# Redesigning a minibinder against a bacterial sugar-phosphate isomerase

The target was a bacterial sugar-phosphate isomerase of the RpiB/LacA/LacB family.

Target sequence: MRIGVASDHGGFDLKVKLVALLKTAGYEVKDFGAYQLNTDDDYPDFVIPMSEAVANGEISRGVAICGSGVGACIAANKIAGVRSALITDSFSARQGVEDDNMNIMCLGGRITGSALAGELVQIFINARFKNEERFLRRLNKVSVLERNKD

Starting minibinder: DDDDDDFDDELELALELQQNERQLATLGLMYLYLKEQLREAKEASSSSSSSKSSEEEKQYEKRLEKIIEEVEEEYREARKKVRRIREELERMRQ

Predicted starting complex, target first:
């Protein structure tokens, strides 16, 4: 499983910590930036390329981080094939994958501490979509909107 | 009645301990890997042929050192919490 990570300055430190955790756990990680702390950077410059890589299958799951996580989530969801959510708790980290096939988890670098974020990412990566008819039906209703925008 | 309350209290504390032990392990793994990353970053700086990349590498190293200090502090705090919970559980079981 290849994991993508992306952040602006608001998520930079948390991203560095999460990359460390993921690599120690043996995952292949691709870092889409930022690569340096730059307080003037913009989260779409990093989140959008990672989201495109998730959508095209190059990356299995992504973690996007900005100050609150809100903007990263908005930007990621504009990419067809992405199912992104701002996650602050272990239930949503698991249920988002199991029921909604979430493929990008968003965090706020100013909101979620290192230990909790590490737990949430591990739950997210280890969860699997249940692949039940009711979940597929609901997802299809949402995905139709993406096809019409092209 | 009192026996039921004691059981529930002990269970809640044991679950809290388990959660804090997972967090401690997470912080420890972050710390160890980040220390390795810092060492590798310093070795790469020594091998660089460009003075411009040296300045960016030094800034990254300084940021990495700050991150490591934060993780170490969080680890020490989590370790104290785990110790406190373990002591309370031991006391409850005597």
């Amino acid at each position: 499983m290849r994991i993508g990570v992306a952040s602006d300055h608001g998520g930079f430190d948390l991203k560095v910590k999460l990359v460390a955790l993921l690599k120690t756990a043996g995952y292949e990680v691709k870092d889409f930036g930022a690569y340096q702390l730059n307080t003037d950077d913009d989260y779409p410059d990093f989140v959008i390329p990672m989201s495109e890589a998730v959508a095209n299958g190059e990356i299995s799951r992504g973690v996007a981080i900005c100050g609150s996580g809100v903007g990263a989530c908005i930007a990621a969801n504009k990419i067809a094939g992405v199912r992104s959510a701002l996650i602050t708790d272990s239930f949503s980290a698991r249920q988002g994958v199991e029921d909604d096939n979430m493929n990008i988890m968003c965090l706020g670098g100013r909101i979620t501490g290192s230990a909790l974020a590490g737990e949430l990412v591990q739950i997210f990566i280890n969860a699997r979509f249940k692949n039940e008819e009711r979940f597929l039906r609901r997802l299809n209703k949402v995905s139709v909107l993406e096809r019409n925008k092209d | 009645d009192d026996d039921d309350d004691d059981f529930d209290d002990e269970l809640e504390l044991a679950l809290e301990l388990q959660q804090n032990e997972r967090q401690l392990a997470t912080l420890g793994l972050m710390y160890l890997y980040l220390k390795e990353q810092l060492r590798e970053a310093k070795e790469a700086s020594s091998s660089s042929s460009s003075s411009k990349s040296s300045e960016e590498e030094k800034q990254y190293e300084k940021r990495l050192e700050k991150i490591i200090e934060e993780v170490e502090e969080e680890y020490r705090e989590a370790r104290k919490k785990v110790r406190r919970i373990r002591e309370e559980l031991e006391r409850m079981r005597q």

Every structure and outcome that follows was predicted by computer, and none was measured.

## E70H/E74S

We began with E70H/E74S, and predicted affinity fell sharply. In the starting design, the binder's Glu70, on helix 2, formed a salt bridge with target Lys17, close to the similarly charged target Asp13. The binder's Glu74 hydrogen-bonded to target Ser114. The variant could not be placed reliably on the target. Losing these carboxylates was a plausible cause, though we could not divide the blame. The starting design remained the incumbent, our best so far.

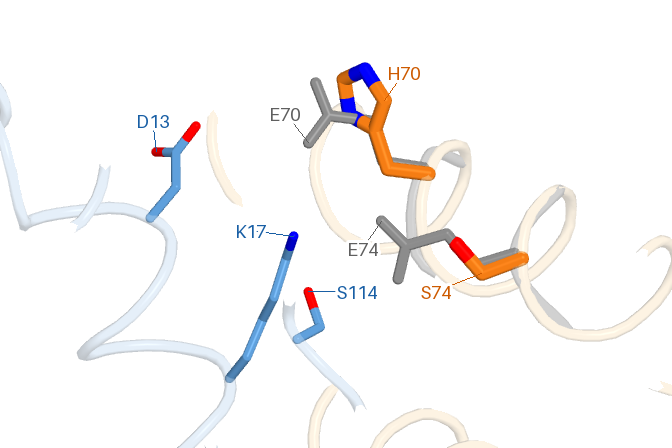
E70H/E74S is laid onto the earlier pose, with old side chains gray, new ones orange, and target Asp13, Lys17 and Ser114 blue. In every panel, a dashed line is a polar contact in that particular model; the description keeps to bonds found in a majority of the models.

## Y60F/R63E

With Y60F/R63E, also on helix 2, predicted binding was reduced. The binder's Tyr60 had rested against target Phe12, but phenylalanine held no steady contact. Its Arg63 had paired with target Asp13 and leaned on Phe12 and Leu37, whereas glutamate lost the salt bridge and only grazed the other two. Either the lost ring contact or a negative charge near Asp13 could have been responsible. Both replacements were dropped.

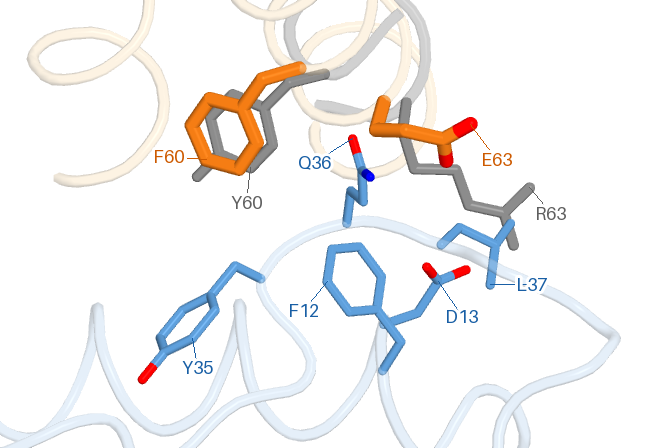
Y60F/R63E is shown with target Phe12, Asp13 and Leu37.

## Q23F/E70D

Predicted affinity rose with Q23F/E70D. On the binder's helix 1, Phe23 lay against target Ala115 as glutamine had, but offered a larger nonpolar surface. Binder Asp70 was still near target Asp13 and no longer bridged to Lys17, so that particular salt bridge appeared dispensable. Better burial around Ala115 might have explained the gain, although neither replacement was tested alone. This variant became the incumbent.

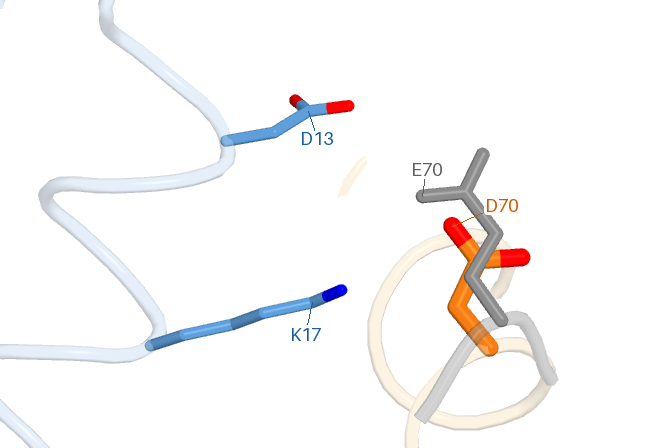
E70D is shown beside target Asp13 and Lys17.

## L29N/R63A

L29N/R63A left predicted binding essentially unchanged. On helix 1, binder Asn29 touched target Thr24, as leucine had. Binder Ala63 gave up the arginine's salt bridge with target Asp13 and its contact with Leu37, and just brushed Phe12. Unless the replacements offset each other, Arg63 mattered less than its contacts suggested. The earlier loss with Y60F/R63E therefore probably involved more than removing arginine. We kept the incumbent.

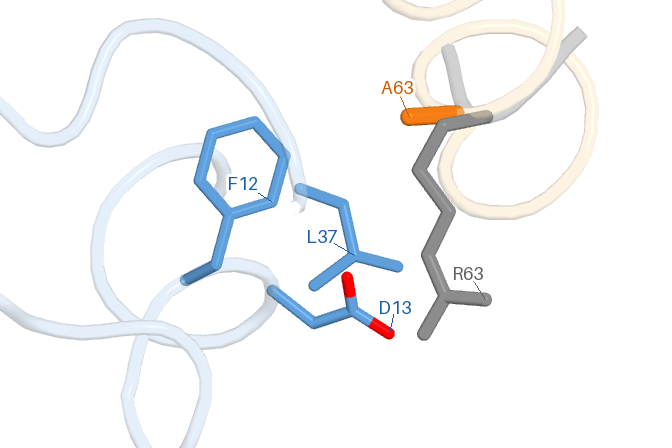
R63A is shown with target Phe12, Asp13 and Leu37.

## E56A

Next came E56A, and predicted affinity held level. The binder's Glu56, on helix 2, only skimmed Gln36 in a target loop, and alanine did the same. The carboxylate seemed to contribute little out at this edge, and the incumbent stayed.

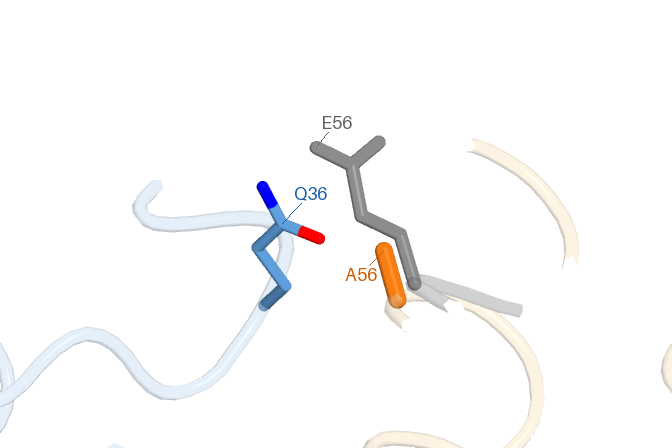
E56A is shown near target Gln36.

## E74Y

Predicted binding was greatly reduced by E74Y. In the incumbent, the binder's Glu74 both hydrogen-bonded to target Ser114 and formed a salt bridge with Lys17. With tyrosine there, no dependable binding arrangement emerged. Here we had a single replacement, so the loss could be traced to this position. A bulky, neutral ring was presumably a poor substitute for a carboxylate between those polar partners. Glu74 was retained.

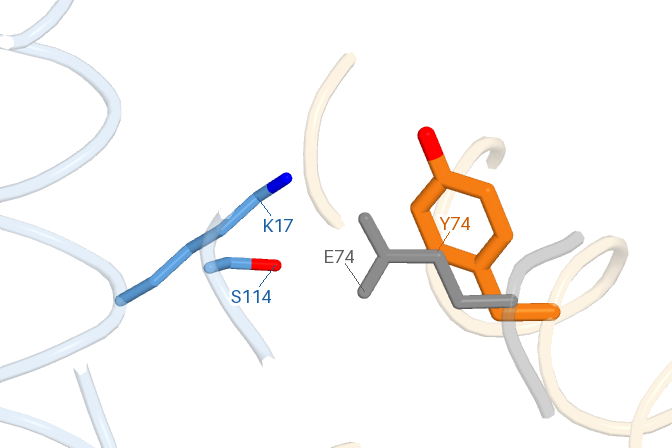
E74Y is superimposed on the earlier pose, beside target Lys17 and Ser114.

## L64I/I67A

For L64I/I67A, predicted affinity fell. The binder's Ile67 had spread from helix 2 across target Asp13, Val16 and Lys17, while alanine reached only Lys17. Binder Leu64 had faintly touched target Val16, and isoleucine made no lasting contact. New contacts appeared along helix 1, including a salt bridge from binder Arg22 to target Glu119, but evidently did not compensate. The lost bulk at position 67 was the likelier cause, though it was not isolated. The incumbent stood.

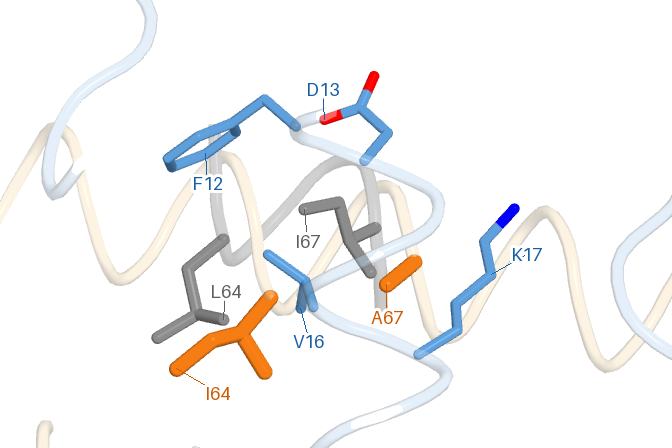
L64I/I67A is shown with target Phe12, Asp13, Val16 and Lys17.

## Y33D

Y33D improved predicted binding. The binder's Tyr33, on helix 1, had covered target Ala20, Lys23 and Thr24, and aspartate kept only Ala20. Further along the helix, binder Arg22 gained a salt bridge with target Glu119, Phe23 reached target Leu116, and Thr26 met target Gly118. Meanwhile, binder Glu74 lost its bridge to target Lys17 but kept its hydrogen bond to Ser114.

Perhaps removing the ring let helix 1 settle more favorably. Yet the same new contacts had appeared with L64I/I67A, so they were not enough to guarantee a gain. This variant became the incumbent.

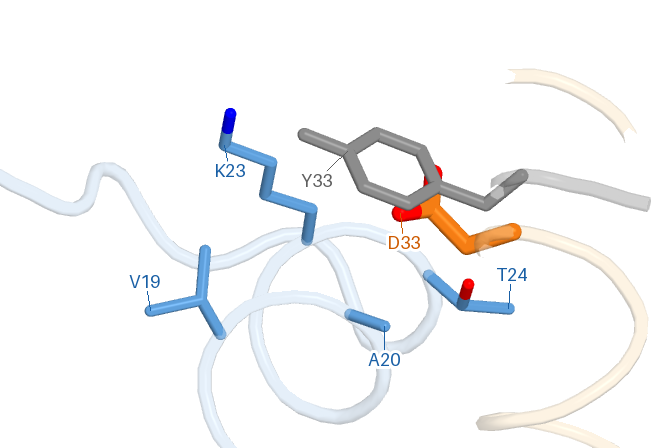
Y33D is shown with target Ala20, Lys23 and Thr24.

## D33I/Y60R/L64A

With D33I/Y60R/L64A, predicted affinity fell steeply. Beforehand, the binder's Asp33 had touched target Ala20, its Tyr60 had lain against target Phe12, and its Leu64 had grazed target Val16. Afterward there was no trustworthy pose to inspect. Putting a greasy side chain at 33 or removing the ring at 60 could each have hurt, but we could not single out any replacement. None was carried forward.

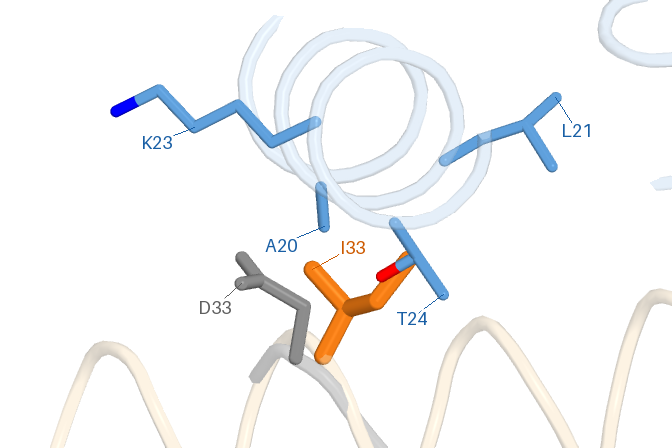
D33I is overlaid on the earlier pose, near target Ala20, Lys23 and Thr24.

## F23I/Y60I

Predicted binding was reduced with F23I/Y60I. Binder Ile23 kept target Ala115 but missed Leu116, which phenylalanine had reached. Binder Ile60 lost the tyrosine's contact with target Phe12. A salt bridge appeared between binder Lys66 and target Asp13, apparently without making up the difference. Isoleucine is hydrophobic, but it may simply have lacked the reach for these sites. The incumbent kept both rings.

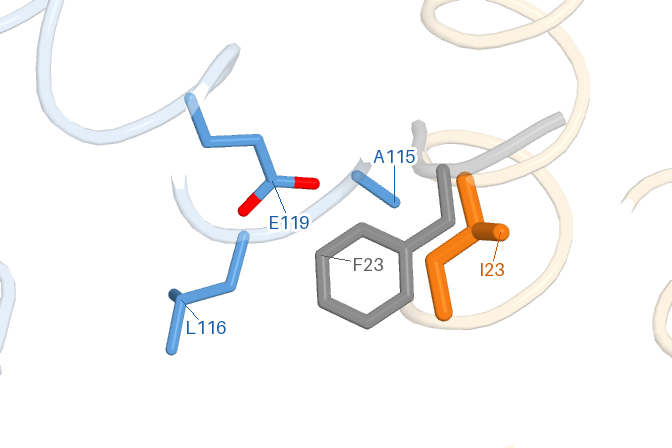
F23I is shown with target Ala115, Leu116 and Glu119.

## R22Q/R63V/E74N

R22Q/R63V/E74N brought a large fall in predicted affinity. It removed the binder side chains that had formed salt bridges with target Glu119 and Asp13 and hydrogen-bonded to target Ser114, respectively, and the variant's position on the target became uncertain. Since Arg63 had seemed expendable and Glu74 sensitive, E74N was a natural suspect, but the other replacements could have contributed. The incumbent was unchanged.

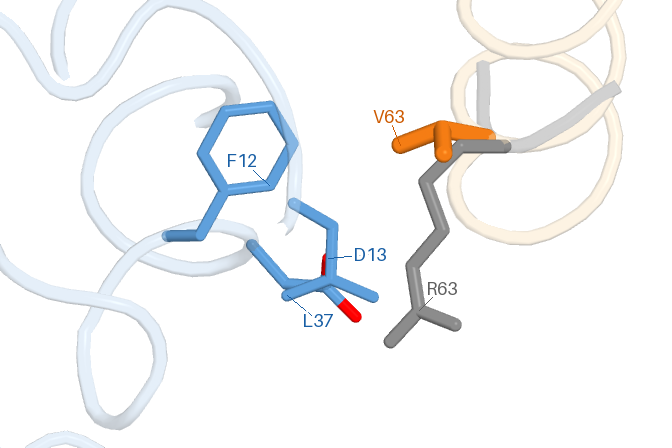
R63V is laid onto the earlier pose, with target Phe12, Asp13 and Leu37.

## F23I/K66N/E74Q

Predicted binding was much reduced for F23I/K66N/E74Q. Binder Ile23 again missed target Leu116, and binder Asn66 lost the lysine's slight contact with target Asp13. Binder Gln74 merely brushed target Lys17 and Ser114, without the hydrogen bond, although binder Asp70 picked up a salt bridge to Lys17.

Glutamine is almost the same shape as glutamate, so this hinted that the charge mattered, perhaps by making a stronger hydrogen-bond acceptor. The accompanying replacements left that unproven, and we stayed with the incumbent.

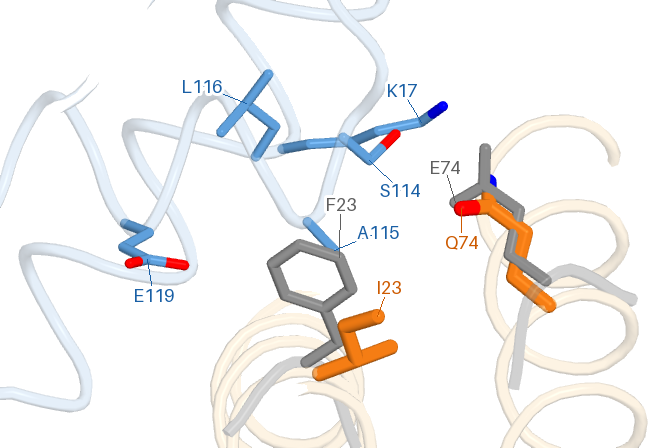
F23I and E74Q are shown with target Lys17, Ser114, Ala115 and Leu116.

## E56D

E56D made no real difference to predicted affinity. The binder's shorter acid, like the glutamate before it, made only glancing contact with target Gln36. Together with E56A, this suggested a tolerant, peripheral position. The incumbent remained.

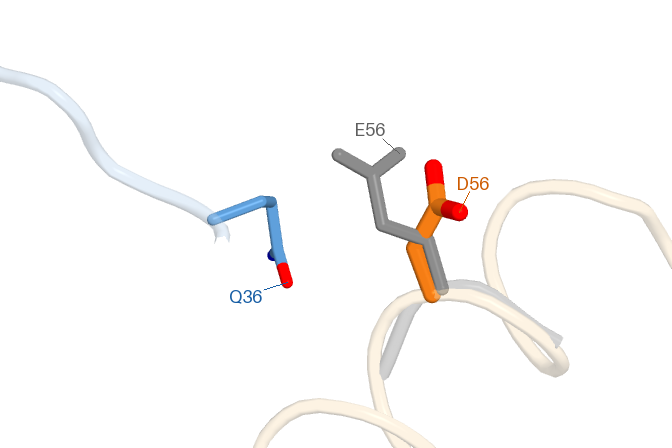
E56D is shown near target Gln36.

## T26I/L29M/Y60W

With T26I/L29M/Y60W, predicted affinity rose. Binder Ile26 kept the threonine's contacts with target Leu21 and Gly118 and added Glu119. Binder Met29 kept target Leu21 and Thr24, including a backbone hydrogen bond to Thr24, and extended to Ala25. On helix 2, Trp60 spanned target Phe12 and Val16, where tyrosine had reached only Phe12. Binder Lys66 also formed a salt bridge with target Asp13.

Each replacement widened an existing contact, so greater nonpolar burial was a reasonable explanation, with the credit belonging to the set. This variant became the incumbent.

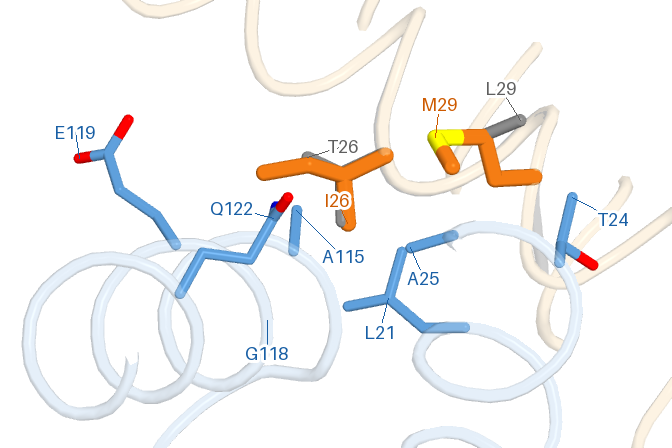
T26I and L29M are shown with target Leu21, Thr24, Ala25, Gly118 and Glu119.

## D5K

After D5K, predicted binding was about the same. Position 5, early in the binder's helix 1, had no steady contact with the target as either aspartate or lysine, which probably explained why even a charge reversal passed unnoticed. It was not adopted.

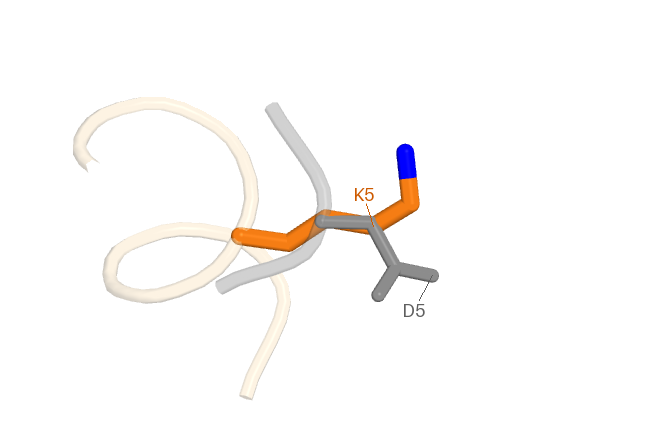
D5K is shown with no target residue close enough to draw.

## D1S/L27E/S46A

Predicted affinity hardly moved with D1S/L27E/S46A. Binder position 1, in the terminal loop, and position 46, on helix 1, had no regular target contact before or after. Binder Glu27 kept the leucine's contact with target Ala115 and added a hydrogen bond to Ser114. The cost of taking a carboxylate out of water may have cancelled that bond's benefit. The incumbent stayed.

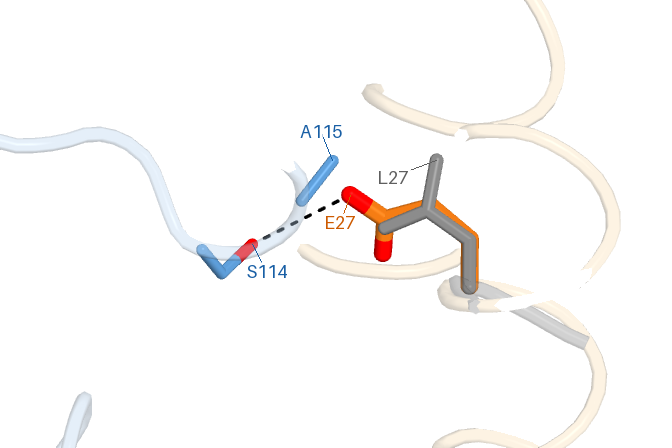
L27E is shown with target Ser114 and Ala115.

## The resulting design

The best design carried Q23F/T26I/L29M/Y33D/Y60W/E70D. Its predicted binding was greatly improved over the start, and its interface was modelled with confidence.

Final sequence: DDDDDDFDDELELALELQQNERFLAILGMMYLDLKEQLREAKEASSSSSSSKSSEEEKQWEKRLEKIIEDVEEEYREARKKVRRIREELERMRQ

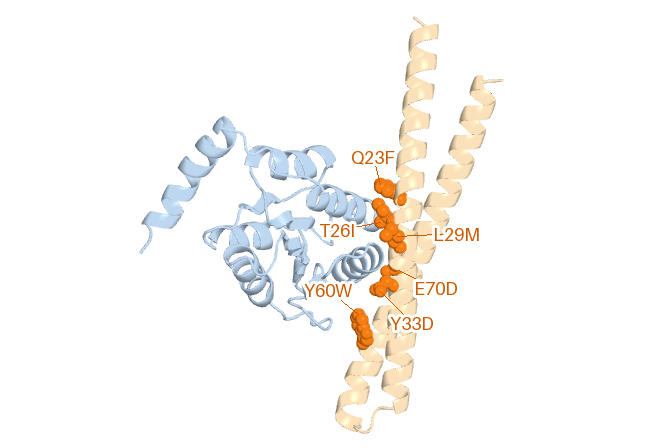
The final complex has the target pale blue, the binder pale orange, and side chains that differ from the start as orange spheres.

## What the predictions favored

So what did this target want? On the binder's helix 1, the predictions favored broad nonpolar coverage: Phe23 over target Ala115 and Leu116, Ile26 against Leu21 and Gly118, and Met29 across Leu21, Thr24 and Ala25. Binder Met30, never varied, lay against target Lys17, Leu21 and Ser114. At binder position 33, aspartate was preferred to tyrosine despite touching less of the target.

On helix 2, they favored the large Trp60 ring over target Phe12 and Val16, a bulky Ile67 over Val16 and Lys17, and above all Glu74 facing Ser114. Basic binder residues complemented the target's acids, Arg22 at Glu119 and Arg63 and Lys66 at Asp13, though none was shown to be essential. Binder positions 5 and 56 were tolerant, as 1, 27 and 46 appeared to be.

The clearest thing to avoid was replacing the binder's Glu74, since every variant that did so suffered a large predicted loss. On the weaker evidence of combined replacements, the predictions also argued against isoleucine at 23, alanine at 67, an acid at 63, and trading the tyrosine at 60 for phenylalanine, isoleucine or arginine.